# A minibinder against an Actinophytocola anti-sigma factor antagonist

The starting design is a helical, 75-residue minibinder that rests its first two helices against an anti-sigma factor antagonist from Actinophytocola. Nothing here comes from an assay: every structure and every effect on binding is a model's prediction.

Target sequence, possibly one domain of the protein: MLRIRRRTVTGGVAIVSVAGEIDLVTADTFRDSLSPHLSDPTTTLLVCDLSQVEFLGCIGLSILVDARSALTARGARLSVVANNPAVLRPVTVTGLRDVLRLSPDLPAALDQSTVD

Starting binder: NDDDDDDLKEMARLLKSVVELVAYLAPKMSKEEAEKYIKNIIKRVREEYKKEKGFEELMKFLKKEFKLILEAMDN

On the binder's first helix, Arg13 forms salt bridges with target Glu21 and Asp23 and lies against target Phe55. Binder Leu14 touches target Pro90, while binder Ser17 and Leu21 meet target Cys58. Farther along the binder, Arg44, Val45, Glu48 and Tyr49 cover the target stretch from Arg89 to Gly95.

Each design changes binder residues in the baseline, the best design so far, and is compared with it.

## The acidic patch and the second helix

The first design changes arginine 13 to serine, isoleucine 41 to valine and glutamate 52 to threonine, and predicted binding is much weaker. The model cannot place the binder reliably, so the new contacts are unknown. Serine lacks the reach and charge to pair with target Glu21 and Asp23, a likelier cause than the changes at 41 and 52, which only graze the target.

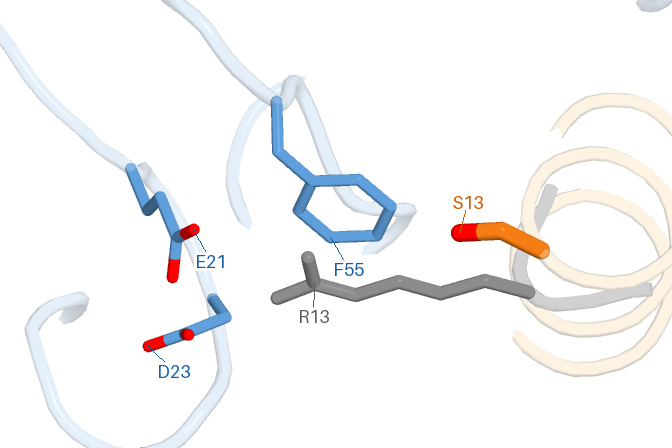
Arginine 13 to serine near target Glu21, Asp23 and Phe55, with the old side chain gray, the new one orange and target residues blue. These views use one predicted model apiece and draw its polar contacts as dashes; the text counts only contacts that most of the models share.

Changing arginine 13 to glutamate, serine 17 to tryptophan and glutamate 48 to aspartate brings a large predicted loss, again without a dependable pose. Glutamate could repel the target's acidic pair, tryptophan could crowd target Cys58, and the shorter aspartate might miss the salt bridge to target Arg89.

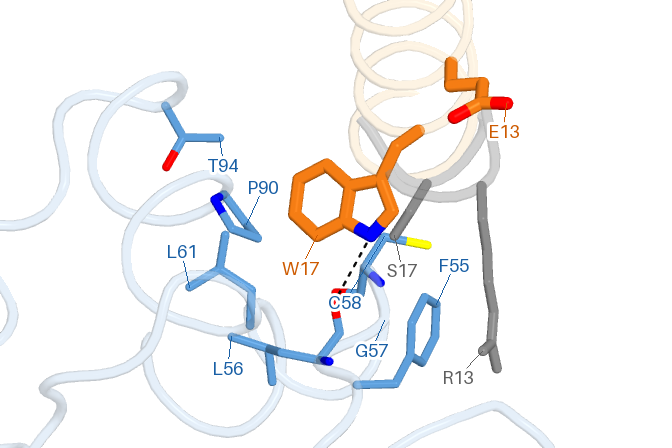
Serine 17 to tryptophan and arginine 13 to glutamate, near target Phe55, Gly57 and Cys58.

The calculation strongly disfavors arginine 13 to leucine with valine 45 to tyrosine and tyrosine 49 to aspartate. Leucine cannot form salt bridges, tyrosine adds bulk against target Val93, and aspartate removes the ring beside target Arg89. With the pose unresolved, any of these could contribute.

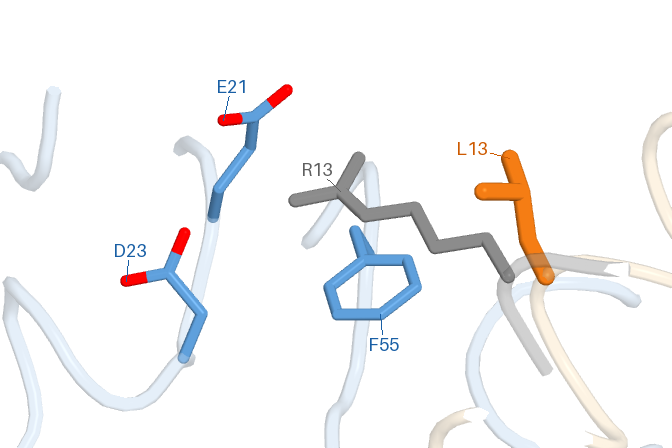
Arginine 13 to leucine beside target Glu21, Asp23 and Phe55.

Leucine 14 to isoleucine, arginine 44 to proline and glutamate 52 to leucine are together computed to be very unfavorable. No reliable complex emerges. Proline is a suspect, since it tends to disrupt helices and replaces a side chain lying against target Val93 and Gly95.

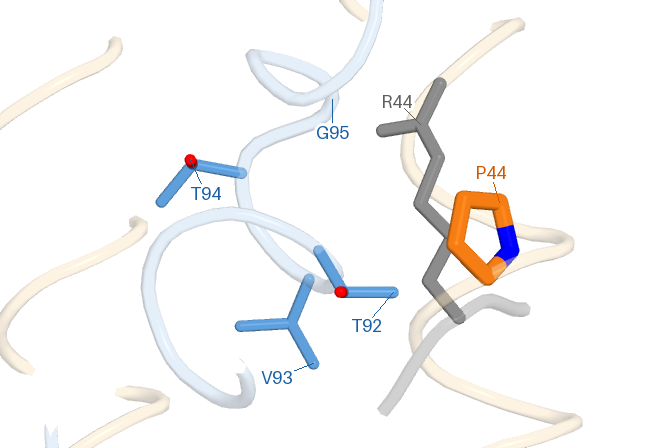
Arginine 44 to proline beside target Val93, Thr94 and Gly95.

With arginine 13 to histidine alone, predicted binding is far weaker and the binder's placement becomes uncertain. This isolates the position. Histidine is shorter and mostly neutral, which suggests that the target's Glu21 and Asp23 need arginine's long reach and positive charge.

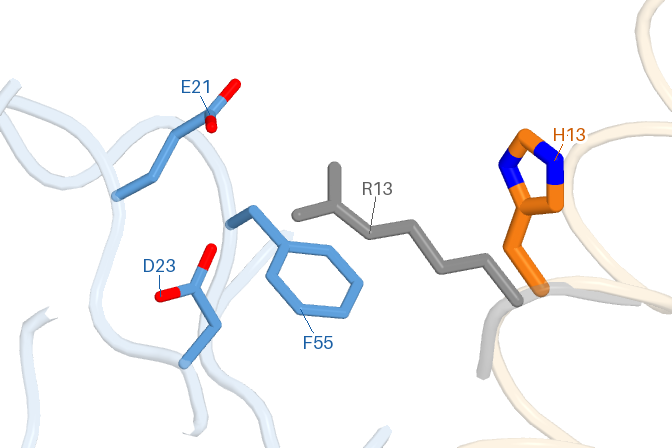
Arginine 13 to histidine beside target Glu21, Asp23 and Phe55.

Next come glutamate 20 to leucine, arginine 44 to glycine and tyrosine 49 to histidine, for a large predicted loss and no settled pose. Binder Glu20 has no steady contact to lose, but glycine removes the side chain covering target Val93 and may loosen the helix. Histidine also offers target Arg89 a smaller ring.

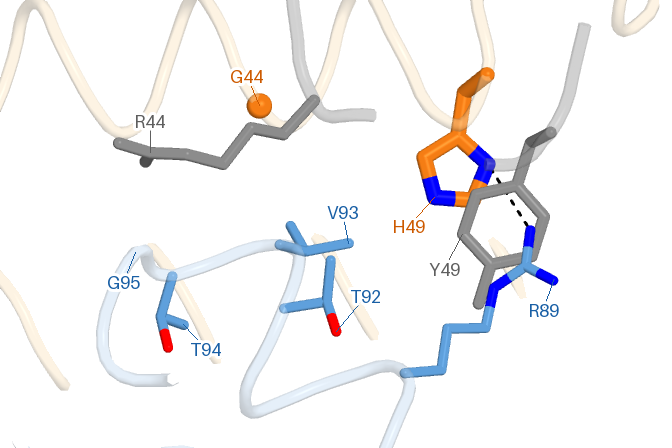
Arginine 44 to glycine and tyrosine 49 to histidine, near target Arg89, Val93 and Gly95.

## Around target Cys58 and Arg89

Serine 17 to alanine, on its own, is strongly disfavored by the calculation. Alanine lacks the hydroxyl that hydrogen-bonds to the backbone of target Cys58. The model no longer places the binder with confidence, so this baseline appears to depend on that bond.

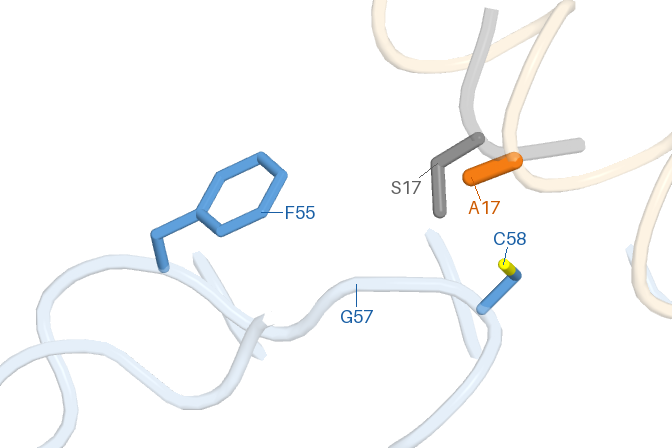
Serine 17 to alanine beside target Phe55, Gly57 and Cys58.

Serine 17 to methionine, valine 18 to leucine and glutamate 20 to leucine give much weaker predicted binding, with the pose in doubt. The same hydrogen bond is forfeited, and larger side chains at 17 and 18 may hold the helix away from target Cys58 and Val93.

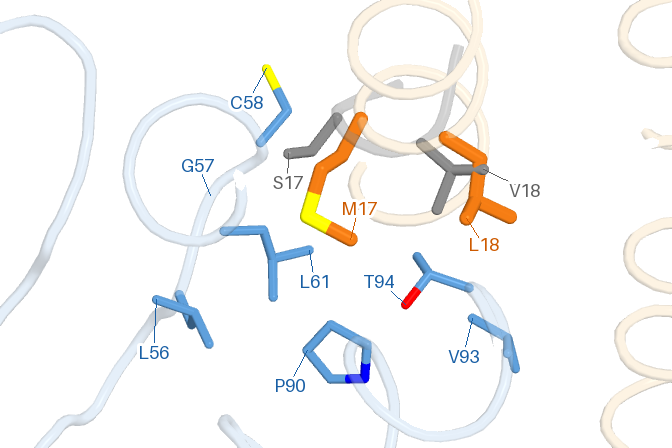
Serine 17 to methionine and valine 18 to leucine, near target Cys58, Leu61 and Val93.

Combining leucine 14 to asparagine, serine 17 to alanine and isoleucine 41 to valine is computed to be highly unfavorable. Asparagine puts a polar group where leucine meets target Pro90, but no trustworthy pose shows its effect. The alanine alone could account for the loss.

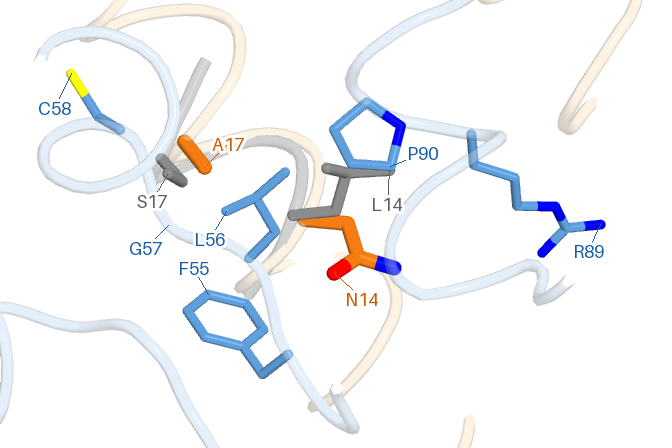
Serine 17 to alanine and leucine 14 to asparagine, near target Cys58, Arg89 and Pro90.

Glutamate 52 to serine leaves predicted binding about the same. This loop glutamate only brushes target Arg89, and serine makes no steady contact, so the position seems peripheral. The baseline stays.

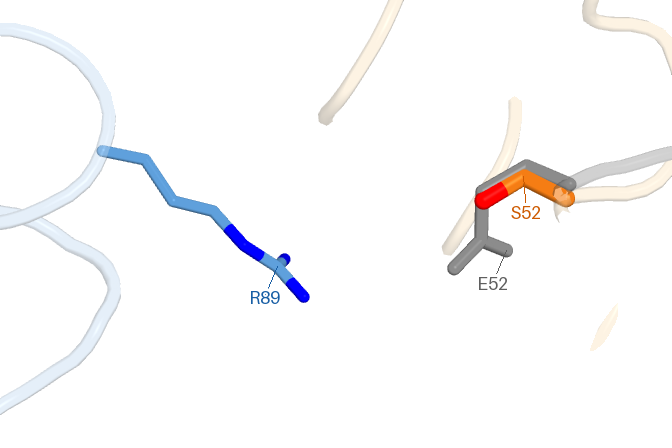
Glutamate 52 to serine near target Arg89.

A large predicted loss follows leucine 21 to serine, and the binder has no reliable placement. Leucine lies against target Cys58, and a small polar side chain probably leaves that nonpolar surface uncovered.

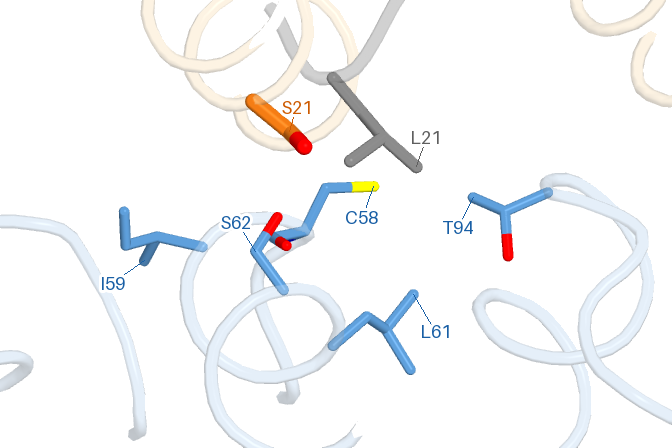
Leucine 21 to serine near target Cys58, Leu61 and Thr94.

Serine 17 to alanine, leucine 21 to phenylalanine and isoleucine 41 to valine are together favored by the calculation, and this design becomes the baseline. Binder Phe21 keeps target Cys58 and also reaches target Leu61, Thr94 and Leu96. Binder Ala17 sits against target Gly57, while binder Val41 still only skims target Val93. Elsewhere, binder Val18 settles against target Val93 and Thr94, and binder Tyr24 meets target Ser62.

The alanine and valine also appear together in the disfavored design with Asn14, so the ring's wider nonpolar contact plausibly makes up for the missing hydrogen bond. Phenylalanine is not tested alone, however, and the gain belongs to the combination.

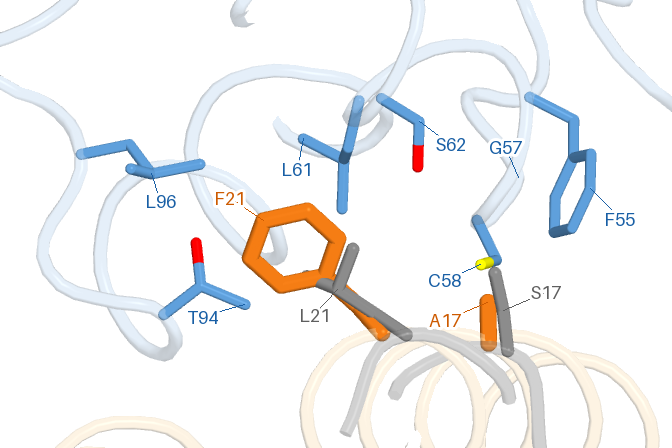
Leucine 21 to phenylalanine and serine 17 to alanine, near target Gly57, Cys58, Leu61, Thr94 and Leu96.

Predicted binding is far weaker with alanine 17 to proline, phenylalanine 21 to alanine and arginine 44 to valine. The pose is uncertain, and each change has a likely cost. Proline strains the first helix, alanine gives up the ring's contacts, and valine cannot reproduce arginine's side-chain hydrogen bonding, which in this baseline appears to reach the backbone of target Val93.

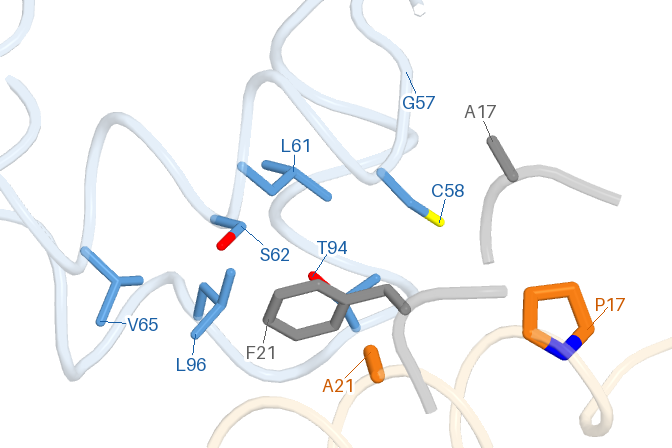
Phenylalanine 21 to alanine and alanine 17 to proline, near target Gly57, Cys58, Leu61 and Leu96.

## The target helix from Ala86 to Thr94

The calculation heavily disfavors glutamate 20 to valine, valine 45 to arginine and glutamate 52 to asparagine, finding no dependable pose. Arginine puts a long, charged side chain against nonpolar target Val93. The two glutamates also have contacts to lose by now: binder Glu20 touches target Cys58, and binder Glu52 forms a salt bridge with target Arg89.

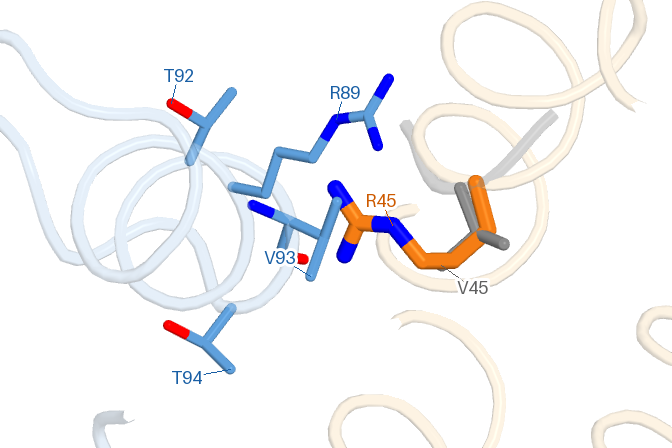
Valine 45 to arginine, laid onto the baseline's pose, near target Arg89, Thr92 and Val93.

Leucine 14 to tyrosine, glutamate 20 to aspartate and valine 41 to lysine produce a large predicted loss. Tyrosine may be too bulky where leucine meets target Arg89 and Pro90, aspartate shortens the reach toward target Cys58, and lysine may bury a charge near target Val93. Without a reliable pose, these remain guesses.

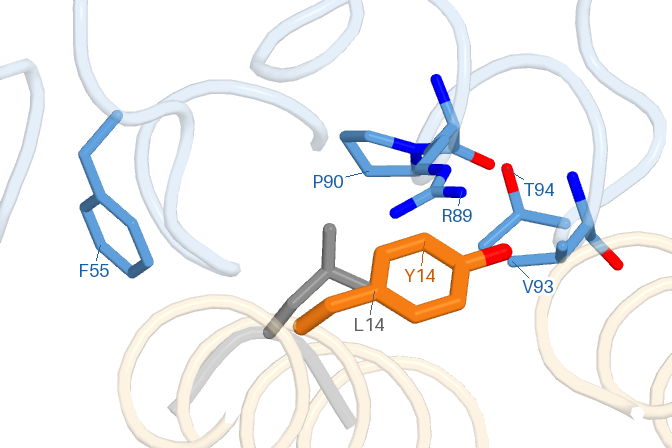
Leucine 14 to tyrosine, laid onto the baseline's pose, near target Phe55, Arg89 and Pro90.

Leucine 14 to glutamate is computed to be favorable and is carried forward. Leucine's close contact with target Arg89 and Pro90 gives way to light contact with target Phe55, Ala86 and Arg89. Binder Glu48 gains target Thr92 but loses its salt bridge to target Arg89. A negative charge near that arginine may help, though the contacts do not clearly explain the gain.

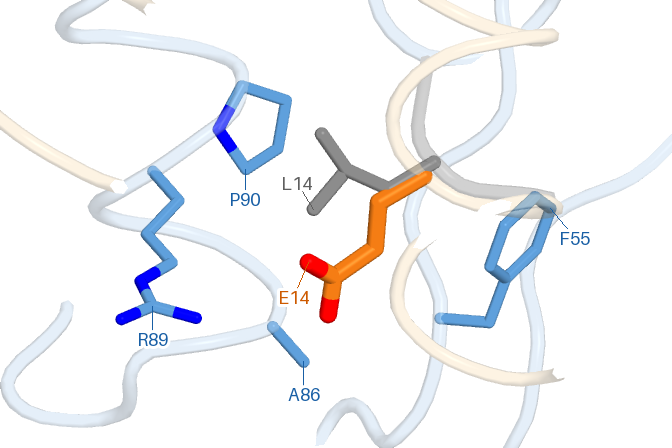
Leucine 14 to glutamate near target Phe55, Ala86, Arg89 and Pro90.

Changing glutamate 32 to lysine, glutamate 48 to valine and alanine 72 to glutamate gives a predicted gain and a new baseline. Binder Val48 lies against target Arg89, Thr92 and Val93, replacing a glutamate that touches the last two and has a backbone hydrogen bond with the first. Binder Glu10 and Glu14 now form salt bridges with target Arg89, while binder Glu52 loses its own. Valine plausibly suits this partly nonpolar spot. Positions 32 and 72 make no steady target contact, but indirect effects cannot be excluded.

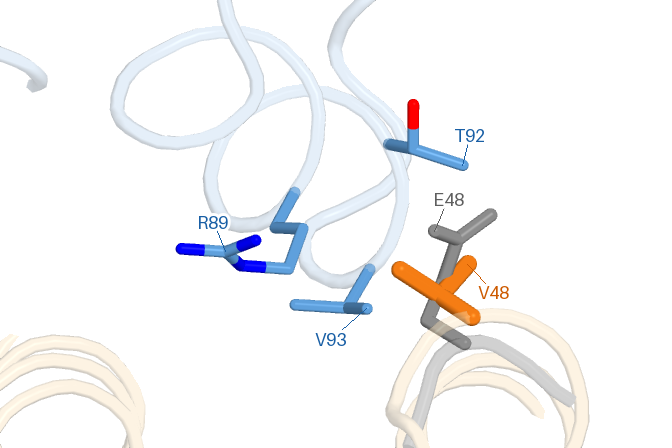
Glutamate 48 to valine beside target Arg89, Thr92 and Val93.

Glutamate 14 to arginine, alanine 17 to glutamate and tyrosine 37 to aspartate are strongly disfavored by the calculation, leaving the pose unresolved. Arginine would face like charge at target Arg89, and glutamate could crowd target Gly57. Aspartate removes the tyrosine that rests on target Thr94 and hydrogen-bonds to its backbone.

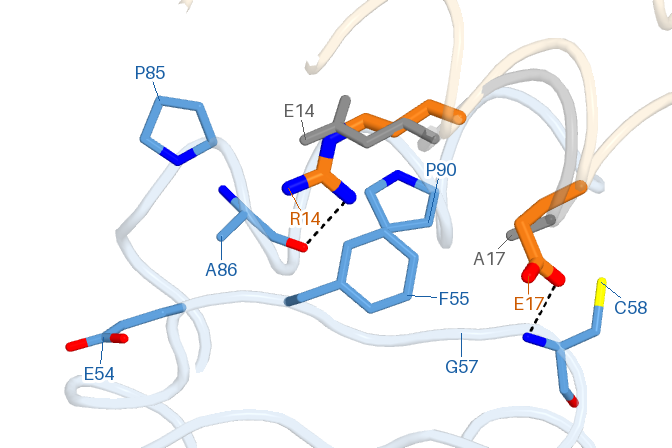
Glutamate 14 to arginine and alanine 17 to glutamate, near target Phe55, Gly57, Ala86 and Pro90.

Predicted binding is essentially unchanged by glutamate 33 to glutamine, lysine 39 to glutamate and valine 45 to alanine, so the baseline is kept. Positions 33 and 39 have no steady target contact, and alanine still touches target Val93. Binder Val18 picks up target Pro90 as binder Tyr24 loses target Ser62.

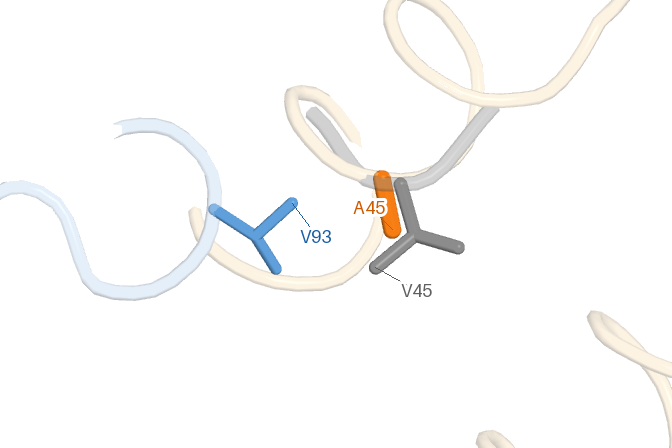
Valine 45 to alanine beside target Val93.

## The interface as a whole

The best design carries Glu14, Ala17, Phe21, Lys32, Val41, Val48 and Glu72. Its predicted binding is much stronger than that of the start, and its interface is modelled with confidence.

Final binder: NDDDDDDLKEMARELKAVVEFVAYLAPKMSKKEAEKYIKNVIKRVREVYKKEKGFEELMKFLKKEFKLILEEMDN

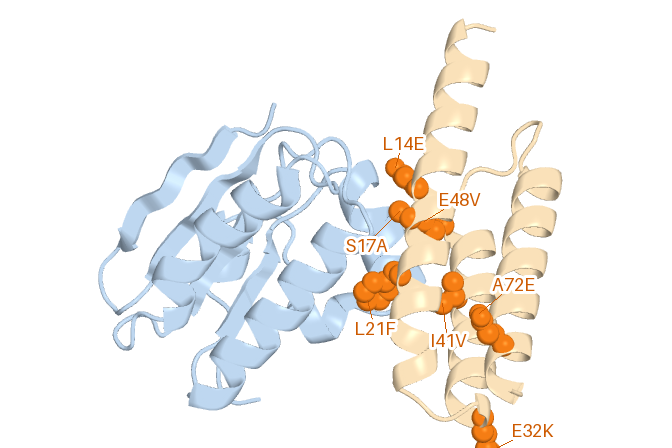
The final complex, with the target pale blue, the binder pale orange and side chains that differ from the start as orange spheres.

The predictions favor a nonpolar center flanked by complementary charges. At one side, binder Arg13 pairs with target Glu21 and Asp23. At the other, binder Glu10 and Glu14 pair with target Arg89. Between them, the predictions favor a large hydrophobic side chain at binder position 21, with phenylalanine covering target Cys58, Leu61, Thr94 and Leu96. Binder position 17 suits a small residue, serine in the starting setting or alanine alongside Phe21 and Val41.

Around target Val93, the favored design has compact nonpolar side chains at binder positions 18, 45 and 48, while binder Tyr37 and Arg44 hydrogen-bond to the target's backbone. The clearest things to avoid are replacing binder Arg13, putting a small polar residue at 21, and removing the hydroxyl at 17 without added packing nearby. Helix-breaking residues, bulk at 17 or 45, and positive charge at 14 also look unfavorable in the predictions, though that evidence comes only from combined changes.